# Nanobody changes at a methyltransferase DNA-binding domain

The target was a methylated-DNA-[protein]-cysteine S-methyltransferase DNA binding domain-containing protein from Bacteria candidate phyla.

Target sequence: MSKISDTVLNIVGSIPKGKVASYGQVALMAGFPRGARRVGWILHQLGDNSPWWRIINNSGRISTSCLEHTALLQKELLINEGVRVTNKLKIDIEKYRYRPNSN

Starting nanobody, numbered sequentially rather than by an antibody scheme: EVQLVESGGGLVQAGGSLRLFCAASGFTISNAAMAWLRQAPGKRREWVALILANGNINYADSVKDRFTISRDNAKNTVSLQMNSLKPEDTAIYFCARLENRDFDLWGQGTQVTVSS

Folding the sequences together gives this model.
Amino acid sequence: MSKISDTVLNIVGSIPKGKVASYGQVALMAGFPRGARRVGWILHQLGDNSPWWRIINNSGRISTSCLEHTALLQKELLINEGVRVTNKLKIDIEKYRYRPNSN
Amino acid sequence: EVQLVESGGGLVQAGGSLRLFCAASGFTISNAAMAWLRQAPGKRREWVALILANGNINYADSVKDRFTISRDNAKNTVSLQMNSLKPEDTAIYFCARLENRDFDLWGQGTQVTVSS
Repeated sequence: MSKISDTVLNIVGSIPKGKVASYGQVALMAGFPRGARRVGWILHQLGDNSPWWRIINNSGRISTSCLEHTALLQKELLINEGVRVTNKLKIDIEKYRYRPNSN
Repeated sequence: EVQLVESGGGLVQAGGSLRLFCAASGFTISNAAMAWLRQAPGKRREWVALILANGNINYADSVKDRFTISRDNAKNTVSLQMNSLKPEDTAIYFCARLENRDFDLWGQGTQVTVSS
């Protein structure tokens, strides 16, 4: 596992229950601005044991690049954590955004 | 050949219990995230329980505190203990593997019928 992958997985693992982050936010926190696609690939390949469901796109939507039942699983996991998710897979990302040590 | 085979379904009275089993062959279950899903007549297939490779477990709210997912790595099986069954639990229950965030392998399903 590369240092980049470890950094991304550590950041994702730090997001608490009921909070979300965008792929771009994780990429920026990992030191790789404009690396949102790389974060997505890391979570897809290596993220099965991390809270990958807490990562959404920057518009506040669950990614539609996943299979339909995987997107519905992500919705259900978020709802179980108290995150409001619409039928169109939309989340008010600013309401639930993970803000570590930002004061 | 890689496959999942469910067993243990049947007819049970409301309030009763039932234990489902899922036997995996062709891969090692301890390295995979495994799930139980169910589909009632005329309804969308819905997630019930998830066990990650590291042992973390999640349940749908509708079954929380009544159902228990567990894994036996020595027998290469996942099971679902279902207690306090209700008629709305009537469904075909499927075991599935979650790999790379996709349900890429499914069993044929086992019928659970809960009579009132």

All structures and binding outcomes here were computed predictions, not measurements.

## CDR3 and its neighboring loops

The first candidate changed the binder's alanine 32 to asparagine, alanine 53 to tyrosine, leucine 98 to isoleucine and arginine 101 to methionine. The modelled interface deteriorated. Originally, Arg101 had rested on target Trp52 and hydrogen-bonded through its backbone to target Thr70, while Ala53's backbone bonded to target Asn49. The candidate had no reliable pose, so no single change could be blamed.

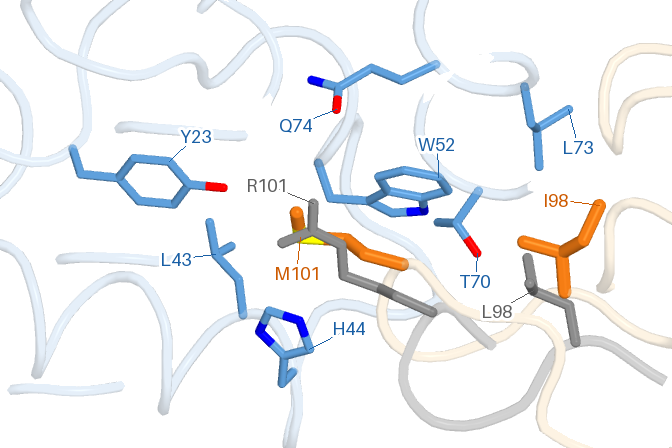
Arginine 101 to methionine and leucine 98 to isoleucine near target Trp52, Thr70 and Leu73, with old side chains gray, new ones orange and target residues blue. Dashes in these pictures mark polar contacts in a single prediction; some don't hold up in repeat predictions, and the text doesn't count them.

Changing glutamate 99 to glycine and phenylalanine 103 to threonine was computed to be unfavorable. Glu99 had only grazed target Asp48, but Phe103 had lain against target His69 and Leu73. Losing that ring may have mattered, though the new placement was uncertain.

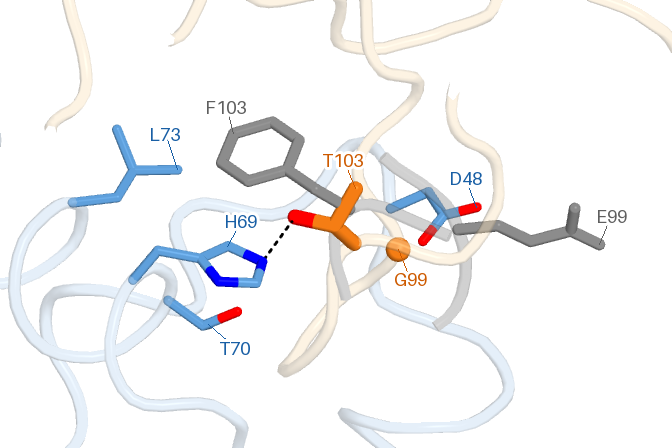
Phenylalanine 103 to threonine and glutamate 99 to glycine, with target Asp48, His69 and Leu73.

With asparagine 58 to phenylalanine and aspartate 102 to arginine, the predicted outcome was essentially unchanged. The old side chains had touched target Leu77 and Leu67, respectively. The new ones could not be placed dependably, and the baseline stayed.

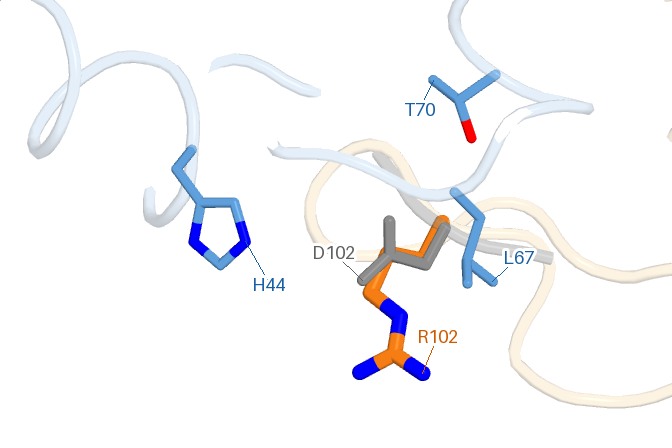
Aspartate 102 to arginine, with target His44, Leu67 and Thr70.

## CDR2 and the target loop around Asn49

Leucine 52 to isoleucine made the modelled interface deteriorate. Leu52 had only brushed target Asp48 and Asn49, and without a clear new pose, the contacts offered no explanation.

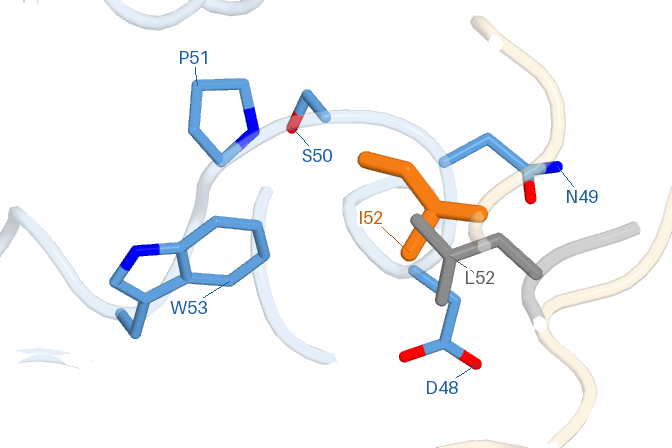
Leucine 52 to isoleucine beside target Asp48 and Asn49.

Leucine 52 to arginine, together with glutamate 99 to arginine, improved the modelled interface and became the baseline. Arg52 hydrogen-bonded to the backbone of target Asn49 and Ser50 and leaned on target Trp53, although binder Ala53 lost its bond. Arginine's reach and hydrogen-bond donors plausibly suited this loop. Arg99 still only skimmed target Asp48, but removing a negative charge there could also have helped.

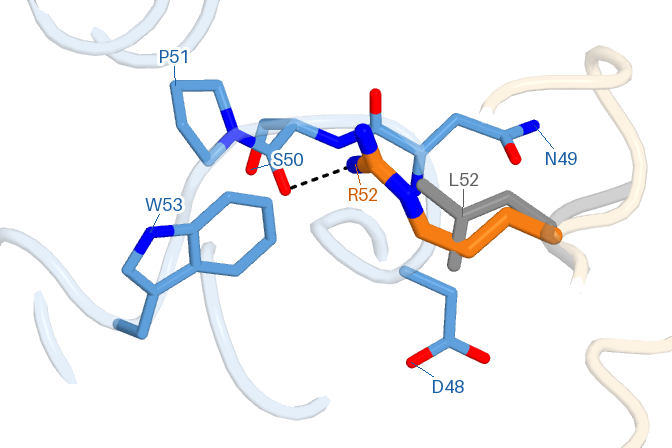
Leucine 52 to arginine, with target Asn49, Ser50 and Trp53.

## The target's tryptophans and the Leu73 helix

The next candidate combined alanine 33 to tryptophan, asparagine 100 to glycine, arginine 101 to proline and aspartate 102 to arginine. It was computed to be favorable, and all four were carried forward. Where Ala33 had made no lasting contact, Trp33 met target Trp53 and Leu77. Position 100 traded backbone bonds to target His44 and Asp48 for one to target Trp52. Pro101 nestled against target Leu43, His44 and Trp52, and position 102 moved from target Leu67 to His44.

The binder also shifted: its Trp47 and Leu50 reached target Leu72 and Leu73, Arg99 formed a salt bridge with target Asp48, and Arg52 lost its recent contacts. Better nonpolar packing was a reasonable inference, but no change could be credited alone.

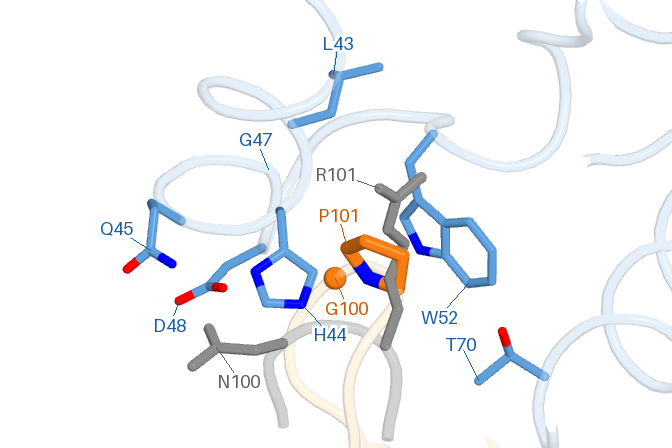
Arginine 101 to proline and asparagine 100 to glycine, with target Leu43, His44, Asp48 and Trp52.

The modelled interface improved with asparagine 54 to aspartate and asparagine 58 to valine, which joined the baseline. Position 54 had no consistent contact before or after. Val58 sat against target Glu76, Leu77 and Asn80, which Asn58 had scarcely reached. That closer fit to the helix was the likelier benefit, and it came despite the loss of Arg99's salt bridge.

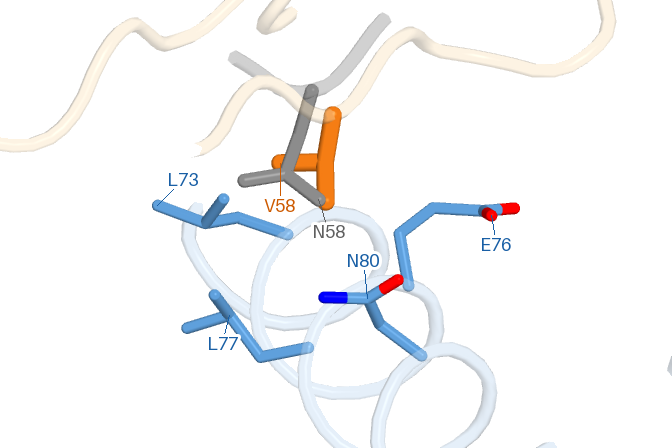
Asparagine 58 to valine, with target Glu76, Leu77 and Asn80.

Valine 58 to proline plus glycine 100 to arginine was computed to be strongly unfavorable. No trustworthy pose emerged to preserve Val58's helix contacts or Gly100's bond to target Trp52. Proline restricts the backbone and arginine needs far more room than glycine, so either could have interfered.

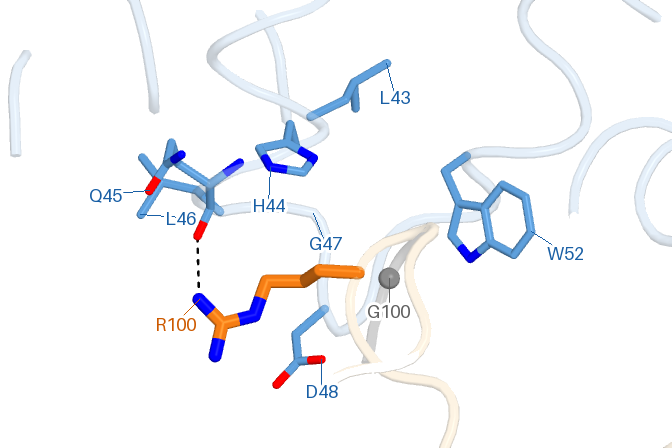
Glycine 100 to arginine, with target His44, Asp48 and Trp52.

## The CDR3 tip and the target's His44 helix

On changing proline 101 to phenylalanine, the modelled interface deteriorated sharply. Yet Phe101 kept proline's partners and added target Tyr23 and Leu67, while binder Leu98 gained contact with target Trp52. The contacts did not explain the result. Proline may have been holding the loop in a useful shape.

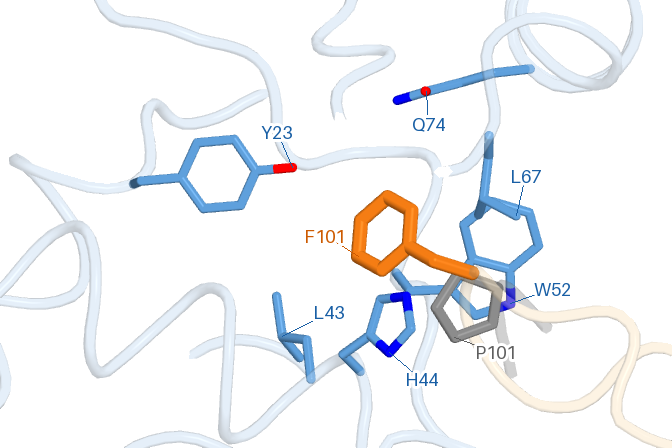
Proline 101 to phenylalanine among target Tyr23, Leu43, His44, Trp52 and Leu67.

Valine 58 to asparagine with proline 101 to threonine was highly unfavorable in the computation. Asn58 only grazed the helix that valine had fitted against. Thr101 hydrogen-bonded to target His44 and still touched Trp52, but left Leu43. The polar bond apparently did not repay the lost packing.

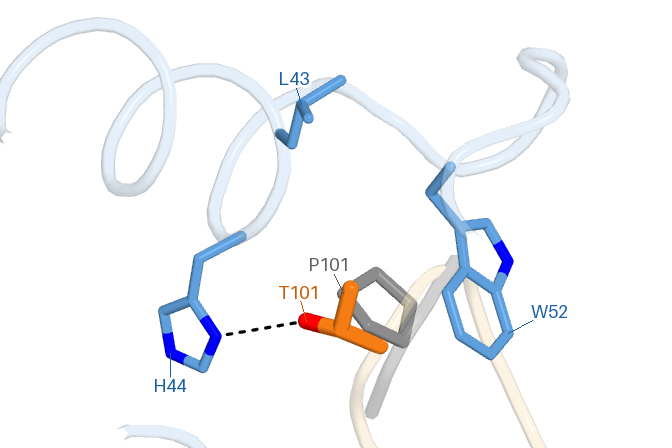
Proline 101 to threonine, with target Leu43, His44 and Trp52.

For leucine 98 to methionine and arginine 102 to tyrosine, the computed effect was unfavorable. Met98 pressed more closely on target Trp52 and Leu73, and Tyr102 kept arginine's contact with target His44. Nothing in those contacts accounted for the decline.

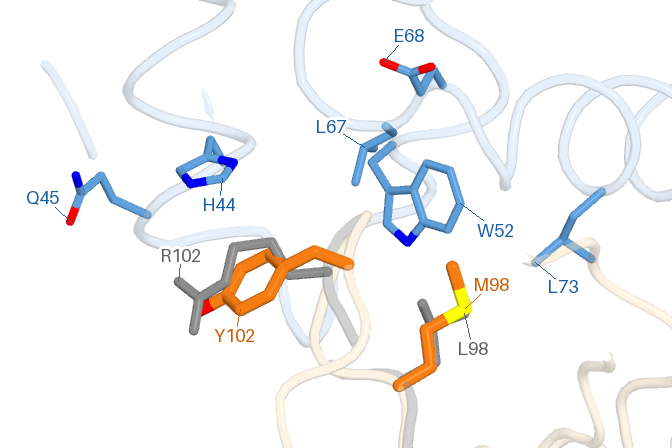
Arginine 102 to tyrosine and leucine 98 to methionine, with target His44, Trp52 and Leu73.

Another candidate changed tryptophan 33 to asparagine, arginine 52 to leucine, valine 58 to leucine and glycine 100 to asparagine. The modelled interface deteriorated greatly. Asn33 gave up tryptophan's contacts with target Trp53 and Leu77, though Leu52 now rested on that Trp53 and Leu58 kept valine's partners. Position 100's backbone bond switched from target Trp52 to His44.

As the pose shifted, binder Arg99 regained its salt bridge, but binder Trp47 left target Leu72 and binder Lys64 lost a salt bridge with target Glu76. Removing the large ring at 33 was one plausible cause among several.

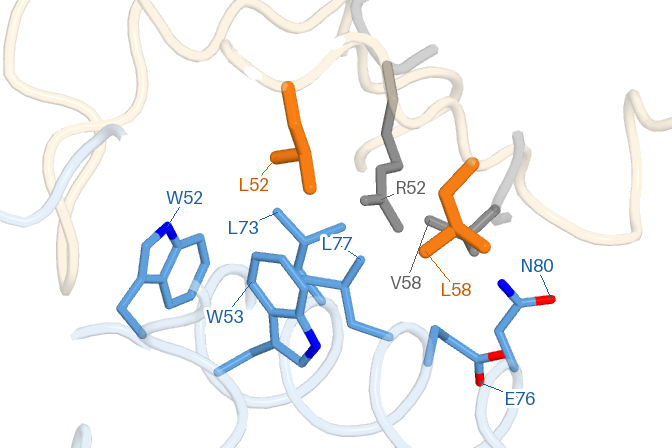
Valine 58 to leucine and arginine 52 to leucine, with target Trp53, Glu76, Leu77 and Asn80.

## CDR2 along the helix, and CDR3 beside it

Leucine 50 to lysine and proline 101 to threonine were together computed to be very unfavorable. The binder's position was unresolved. Leu50 had covered target Leu73, so a charge there, along with losing proline's nonpolar contacts, could have been costly.

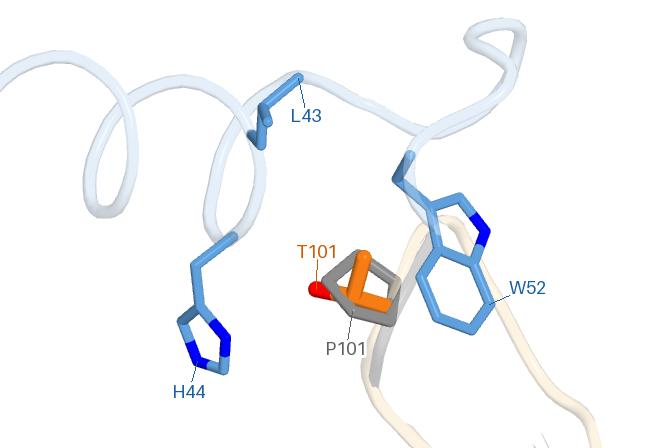
Proline 101 to threonine, laid onto the baseline's pose, with target Leu43, His44 and Trp52.

The modelled interface deteriorated with leucine 50 to glutamine and arginine 102 to serine. Gln50 still touched target Leu73, Ser102 replaced packing on target His44 with a hydrogen bond, and the binder's backbone gained bonds to target Asp48 and Thr70. However, binder Val58 lost target Leu77 and Asn80. A looser, more polar fit along the helix may have outweighed the gains.

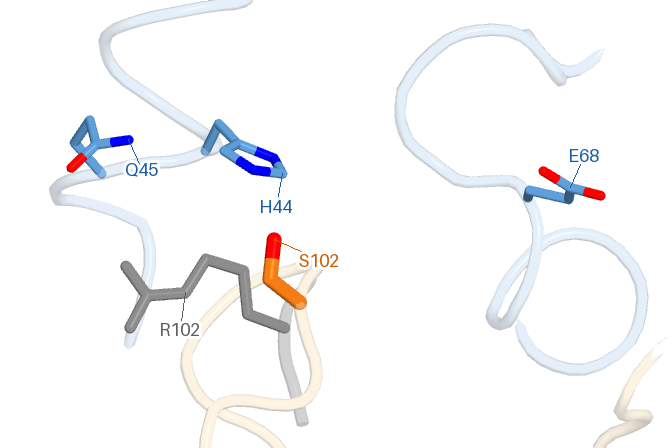
Arginine 102 to serine, with target His44, Gln45 and Glu68.

Asparagine 56 to isoleucine was computed to be favorable and entered the baseline. Asn56 had lacked a steady partner, and Ile56 only brushed target Asn80, while binder Val58 lost contact with target Leu77. The gain belonged to this change, but the contacts did little to explain it.

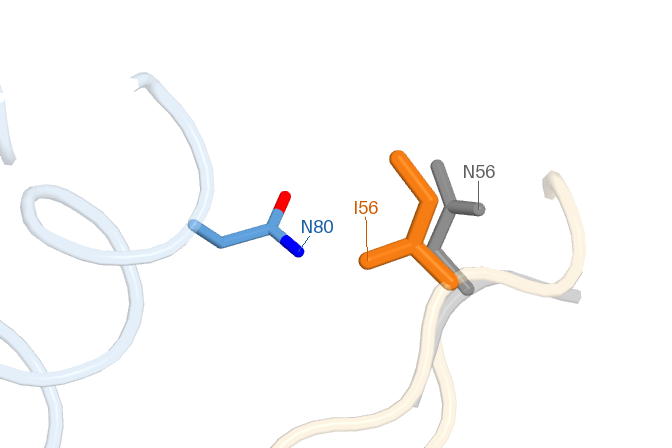
Asparagine 56 to isoleucine near target Asn80.

After arginine 52 to glutamine and glycine 100 to lysine, the modelled interface deteriorated severely. Position 52 remained peripheral. Lys100 bonded to target Gln45 and Asp48 in place of Trp52, while binder Arg45, Arg99 and Arg102 lost their respective contacts with target His69, Asp48 and His44. Accommodating a long side chain probably disturbed the loop.

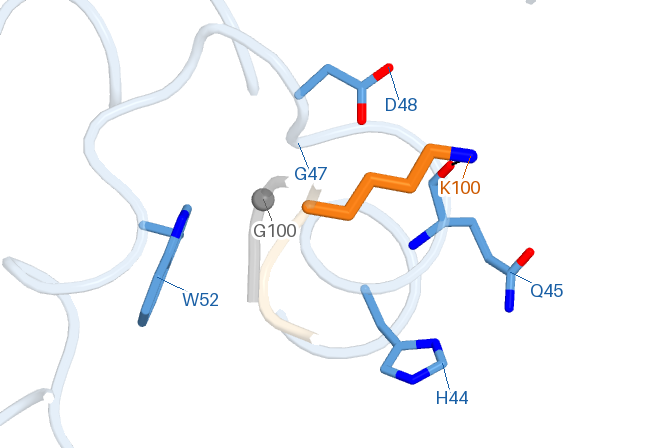
Glycine 100 to lysine, with target His44, Gln45, Asp48 and Trp52.

Leucine 50 to alanine with valine 58 to isoleucine was computed to be unfavorable. Ala50 hardly reached target Leu73, and position 58 exchanged target Asn80 for Leu77. Binder Gly100 gained a backbone bond to target Asp48, but binder Asp61 lost its salt bridge with target Lys75. Alanine was perhaps too short to cover the helix.

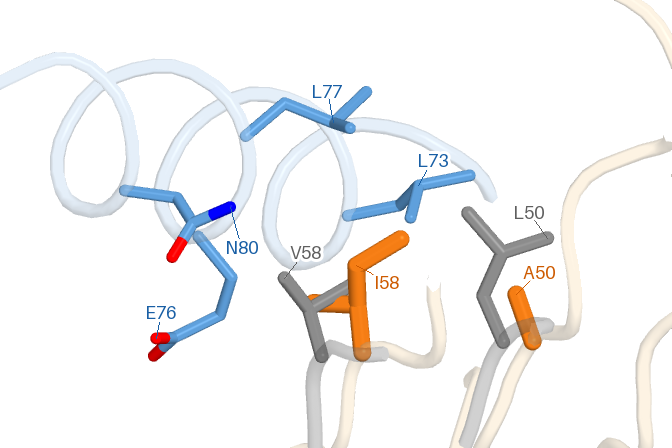
Valine 58 to isoleucine and leucine 50 to alanine, with target Leu73, Glu76, Leu77 and Asn80.

## What this target wants from a binder

The best design was the baseline that gained Ile56. Its modelled interface was confidently placed and greatly improved over the start.

Final sequence: EVQLVESGGGLVQAGGSLRLFCAASGFTISNAWMAWLRQAPGKRREWVALIRADGIIVYADSVKDRFTISRDNAKNTVSLQMNSLKPEDTAIYFCARLRGPRFDLWGQGTQVTVSS

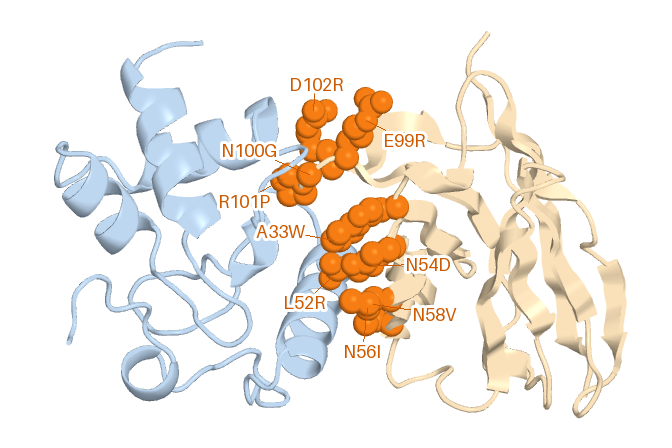
The final complex, with the target pale blue, the binder pale orange and side chains that differ from the start as orange spheres.

The predictions favored nonpolar coverage of the target's Leu73 helix and tryptophans. On the binder, that meant a large aromatic at 33 for target Trp53 and Leu77, leucine at 50 for target Leu73, and compact valine at 58 for target Glu76 and Asn80. Isoleucine was preferred to asparagine at 56. Framework Leu37, Arg45 and Trp47 supported the same face, while Asp61 and Lys64 paired with target Lys75 and Glu76.

In CDR3, they favored glycine at 100 for its backbone bond to target Trp52, followed by proline against target Leu43, His44 and Trp52. Arg102 lay along target His44, and Phe103 against target His69.

The computed results argued against phenylalanine at 101. Less directly, since these changes came in combinations, they argued against side chains replacing Gly100, threonine at 101, and polar or very short residues at 50. Extra contacts or hydrogen bonds alone did not reliably improve predicted binding.